A tryptophan in a surface loop, close to two cysteines, marks the binding site on peptide methionine sulfoxide reductase MsrB, an enzyme that repairs oxidized methionine. The binder is a helical miniprotein of 94 residues.

Target: MTNNKEERLKQLTRMQYEVTQKNGTEPPFQNEYWDLHEDGIYVDIVSGKPLFSSLDKFDAHCGWPSFTKPVDAGEIEEKLDTSHGMIRTEVRSKSADSHLGHVFPDGPGPDGLRYCINSAALRFVPKDDLEKEGYGEYVKLFERKKSGEES

Starting binder: MIDHIIKEARYMIKAVRKGKKKSFLRAAGNASHFIEWEMYVIENGDDTPENRKAKRILKKVIKLLNKAEKYAFKDRKKAIRYAKKIIKLLKQLQ

All structures and binding effects described here come from computation, and none has been measured. The binder's second helix lies across the target's Trp64, with support from the first and third helices. Each mutant is built from and compared with the best design so far, the incumbent.

## Mutant 1

The binder changes are lysine 22 to serine and leucine 25 to alanine. Lys22 rests against the target's Asp106 and hydrogen-bonds to the Gly107 backbone, while Leu25 grazes Pro105 and Asp106. The modelled interaction gets weaker. Ser22 bonds to the Asp106 backbone instead, and Ala25 only brushes that residue. Shortening either side chain could be responsible.

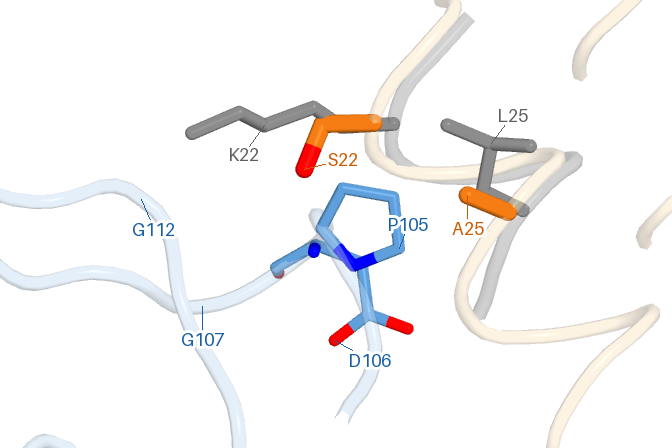
Lysine 22 to serine and leucine 25 to alanine near Pro105, Asp106 and Gly107, with old side chains gray, new ones orange and target residues blue. Each close-up shows one of several predicted models, with close polar atoms joined by dashes; only those that persist from model to model count as bonds in the text.

## Mutant 2

Binder lysine 22, the partner of target Asp106 and Gly107, now goes to tyrosine. Predicted affinity falls. The ring leans on Pro105, which probably cannot make up for losing the hydrogen bond and a positive charge beside aspartate.

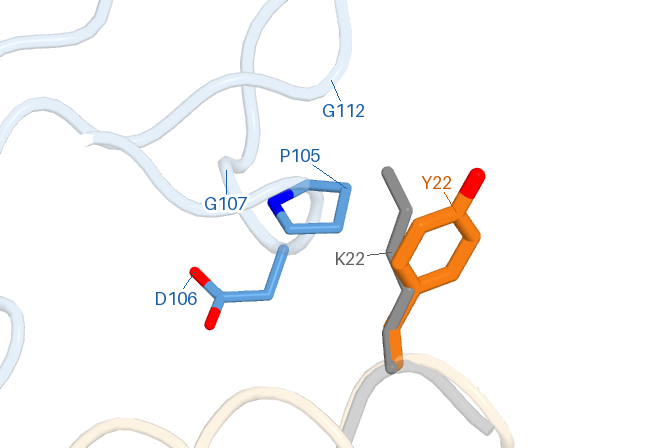
Lysine 22 to tyrosine beside target Pro105, Asp106 and Gly107.

## Mutant 3

Next comes binder serine 32, which touches the target's Met86, to leucine. This mutant scores below the incumbent. Leucine reaches target His84, Met86 and Arg88, but binder His33 loses its Arg88 contact and its hydrogen bond to His102. The added bulk may unsettle its neighbor.

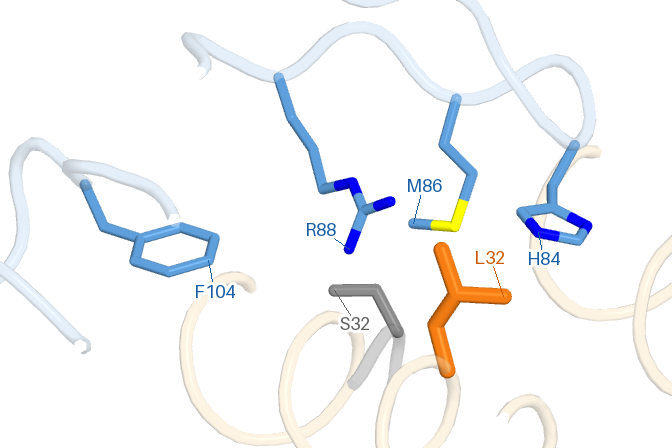
Serine 32 to leucine beside target His84, Met86 and Arg88.

## Mutant 4

Binder lysine 22 to tyrosine is paired with tyrosine 40 to phenylalanine. The lysine contacts target Asp106 and Gly107, and Tyr40 lies against Thr25. The pair is expected to hurt binding. Phe40 adds target Glu18 and Tyr22 touches Pro105 and Asp106, but the Gly107 bond is again missing, a plausible cause.

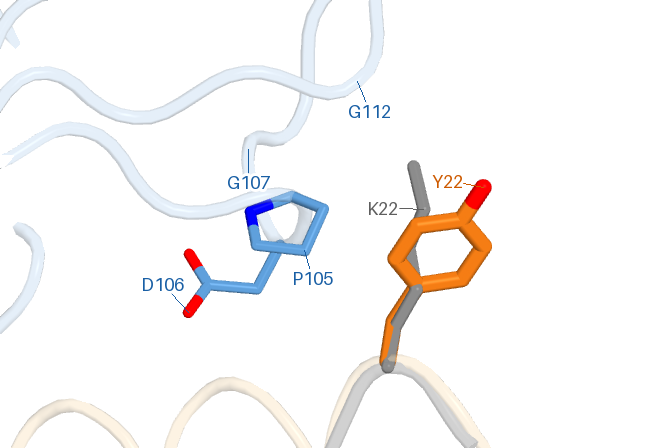
Lysine 22 to tyrosine near target Pro105, Asp106 and Gly107.

## Mutant 5

The binder changes are asparagine 30 to glutamate and methionine 39 to histidine. Asn30 sits against target Cys62, and Met39 skims His84. Predicted affinity drops, although Glu30 forms a salt bridge with target Arg114 and His39 hydrogen-bonds to His84. Binder Met1, His33 and Phe34 each lose a contact, so the new pairings may cost fit elsewhere.

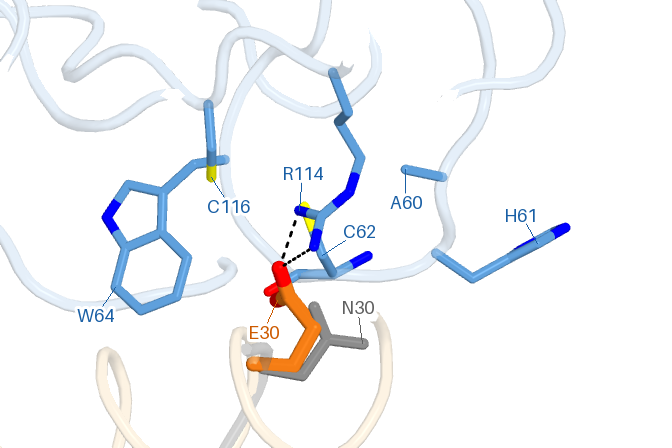
Asparagine 30 to glutamate near target Cys62 and Arg114.

## Mutant 6

Binder glutamate 36, which touches target Thr25 and forms a salt bridge with Arg88, changes to tryptophan. The modelled interaction weakens. Tryptophan covers Thr25, His84, Met86 and Arg88 and hydrogen-bonds to Ser83, but the salt bridge is gone, as is binder His33's bond to His102. Charge pairing appears to matter more here than coverage.

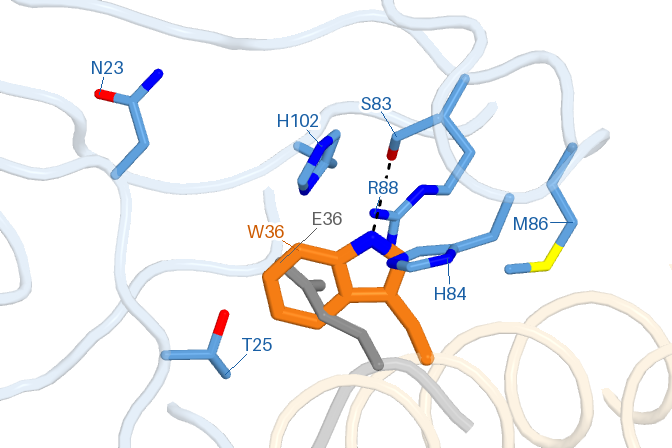
Glutamate 36 to tryptophan among target Thr25, Ser83, His84, Met86 and Arg88.

## Mutant 7

Binder phenylalanine 34, nestled against the target's Pro28, Phe29, Cys62 and Trp64, changes to glutamine. The modelled interaction gets stronger, and this mutant becomes the incumbent. Glutamine keeps Pro28 and Trp64 and hydrogen-bonds to the Cys62 backbone. Binder Asn30 gains a bond to target Arg114, while His33 trades His102 and Arg88 for a bond to Thr25. The amide probably helps by satisfying a backbone group that a phenyl ring cannot.

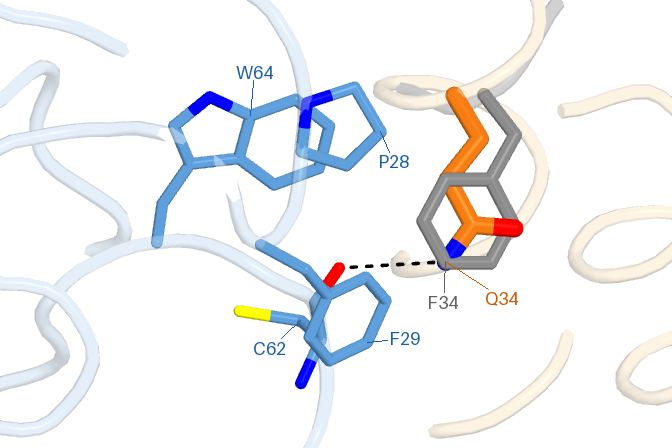
Phenylalanine 34 to glutamine among target Pro28, Phe29, Cys62 and Trp64.

## Mutant 8

On the binder's third helix, asparagine 66 hydrogen-bonds to the target's Gly85 backbone. Changing it to phenylalanine lowers predicted affinity. The ring settles against target Ile87, apparently a poor exchange for that bond.

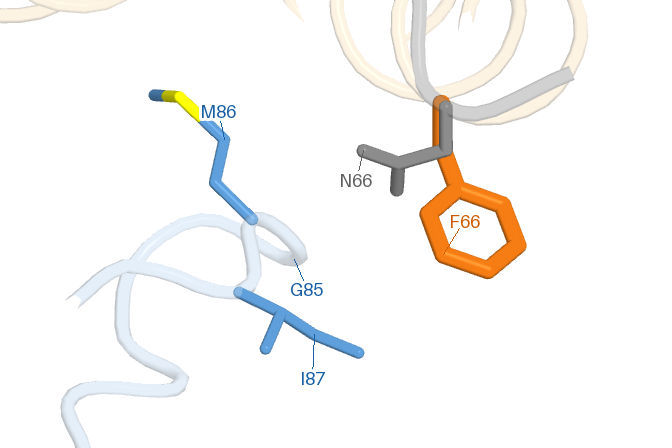
Asparagine 66 to phenylalanine near target Gly85 and Ile87.

## Mutant 9

Binder glutamate 8, in only glancing contact with target His61, changes to serine. The result scores below the incumbent. Serine makes no lasting target contact, and the small shifts elsewhere do not clearly explain the decline.

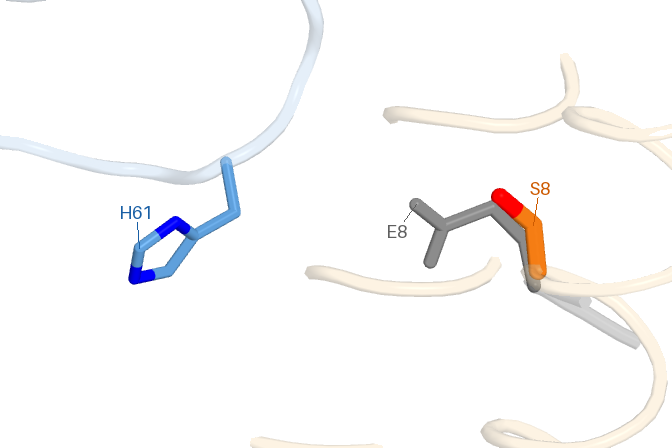
Glutamate 8 to serine near target His61.

## Mutant 10

Binder glutamate 8 to serine, at the fringe of target His61, is combined with arginine 52 to leucine, at a position with no stable target contact. Together they are expected to hurt binding. Neither new residue engages the target, so the contacts offer no clear reason.

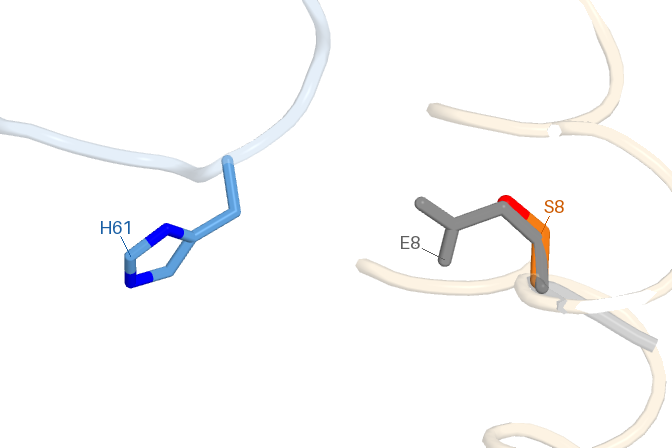
Glutamate 8 to serine, with target His61 drawn.

## Mutant 11

The binder changes are histidine 4 to arginine and asparagine 66 to aspartate. His4 lies against target Phe29, and Asn66 bonds to the Gly85 backbone. Predicted affinity falls sharply. Arg4 keeps Phe29, but Asp66 merely touches Gly85, perhaps because its carboxylate cannot donate a hydrogen bond. Binder Asn30 and Gln34 also lose their bonds to Arg114 and Cys62. Neither change can be blamed alone.

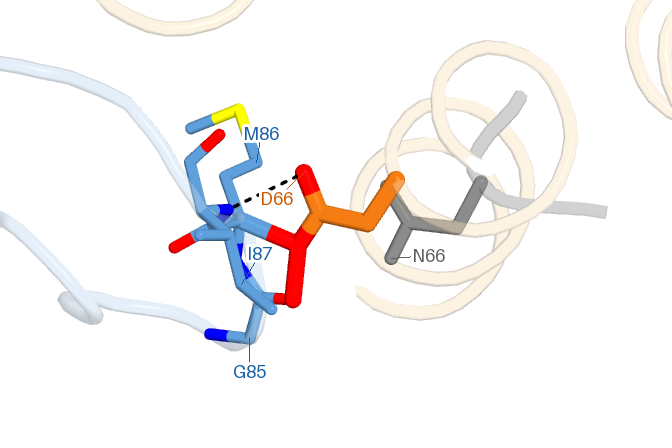
Asparagine 66 to aspartate near target Gly85, Met86 and Ile87.

## Mutant 12

Binder glutamate 8 to serine now accompanies histidine 33 to glutamate. Glu8 grazes target His61, while His33 bonds to Thr25 and touches Trp64 and Cys116. Predicted affinity rises, and both changes pass into the new incumbent. Glu33 lies against Trp64, His102 and Phe104, hydrogen-bonds to His102 and forms a salt bridge with Arg88. Ser8 has no steady contact and was unfavorable alone, so the gain probably comes from a carboxylate that complements the target's arginine and histidine.

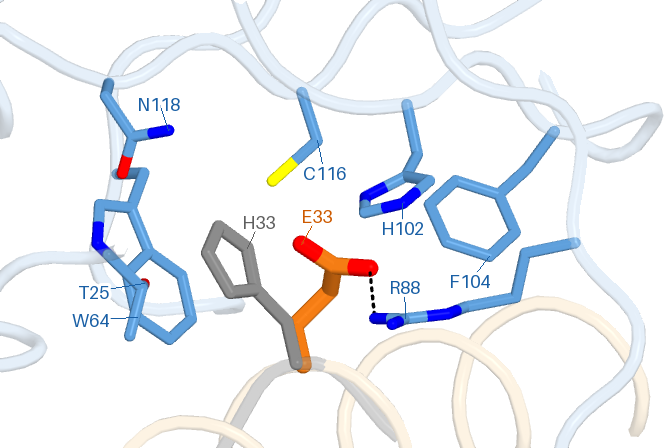
Histidine 33 to glutamate among target Trp64, Arg88, His102 and Phe104.

## Mutant 13

Binder asparagine 30 now touches target Cys62 and hydrogen-bonds to Arg114 and the Ala60 backbone. With a change to methionine, the modelled interaction gets weaker. Only the Cys62 contact survives, suggesting that the amide's bonds are what make this position useful.

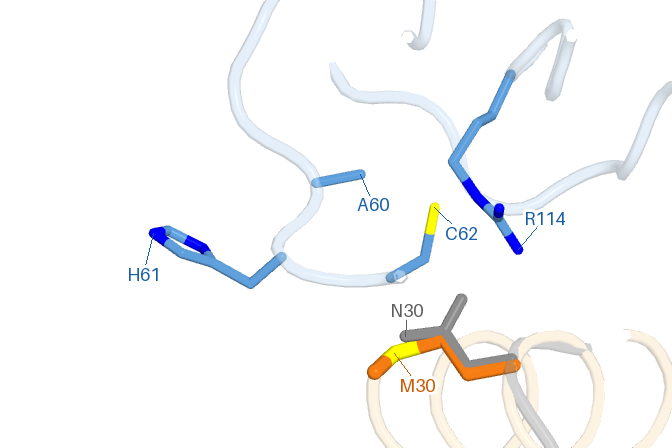
Asparagine 30 to methionine near target Ala60, Cys62 and Arg114.

## Mutant 14

Binder leucine 65, which just reaches target Met86, changes to tyrosine. The mutant scores about level with the incumbent, which stays. Tyr65 and binder Ile35 both settle against Met86, but extra packing there seems to add little.

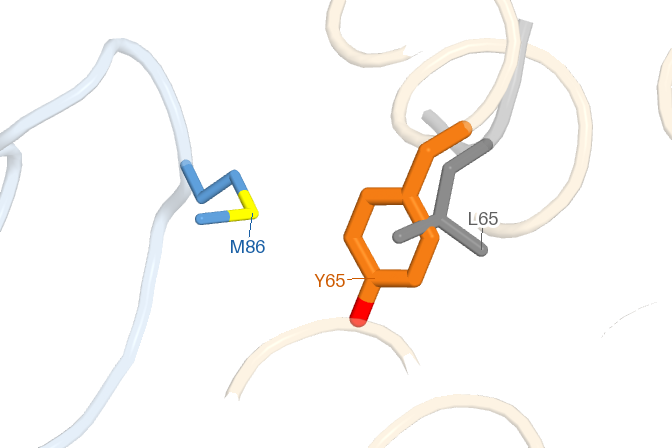
Leucine 65 to tyrosine beside target Met86.

## Mutant 15

Binder lysine 22, still against target Asp106 and bonded to the Gly107 backbone, changes to arginine. Predicted affinity is essentially unchanged, and lysine is retained. Arginine makes the same contacts, suggesting that either long, positive side chain serves.

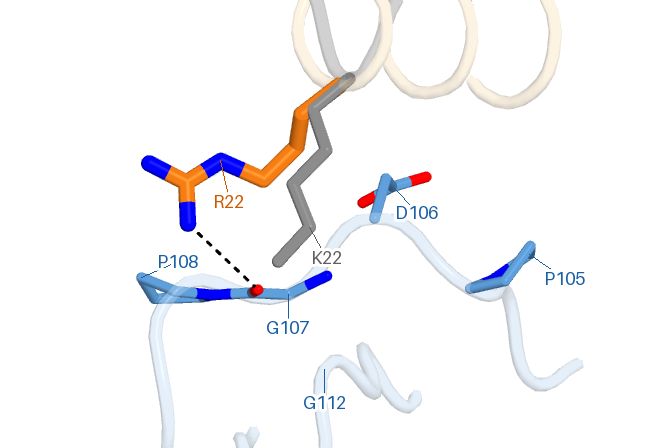
Lysine 22 to arginine beside target Asp106 and Gly107.

## What the target favors

The best design overall is mutant 12, carrying glutamate 8 to serine, histidine 33 to glutamate and phenylalanine 34 to glutamine. Its interface is confidently modelled, and its predicted affinity is far above that of the start.

Final binder: MIDHIIKSARYMIKAVRKGKKKSFLRAAGNASEQIEWEMYVIENGDDTPENRKAKRILKKVIKLLNKAEKYAFKDRKKAIRYAKKIIKLLKQLQ

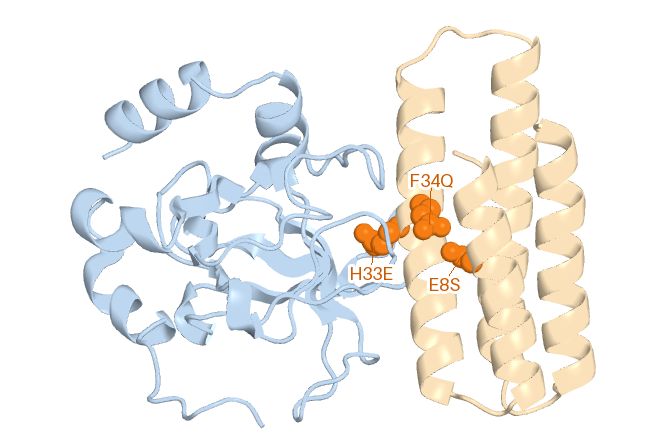
The final complex, with the target pale blue, the binder pale orange and side chains that differ from the start as orange spheres.

The predictions favor polar side chains matched to particular partners around the target's Trp64. Binder glutamates at 33 and 36 pair with target Arg88, the former also bonding to His102. Amides suit binder positions 30, 34 and 66, bonding respectively to target Ala60 and Arg114, the Cys62 backbone and the Gly85 backbone. Lysine or arginine at binder position 22 suits the Asp106 and Gly107 loop.

Binder Arg26 adds a salt bridge to target Asp106, Trp37 covers Thr25 through Pro28, and Ile62 covers His84 through Met86, though none of these was varied. The predictions argue against added bulk at binder position 32, and against trading the polar contacts at 22, 30, 36 or 66 for large hydrophobic or aromatic side chains, even when those touch more of the target.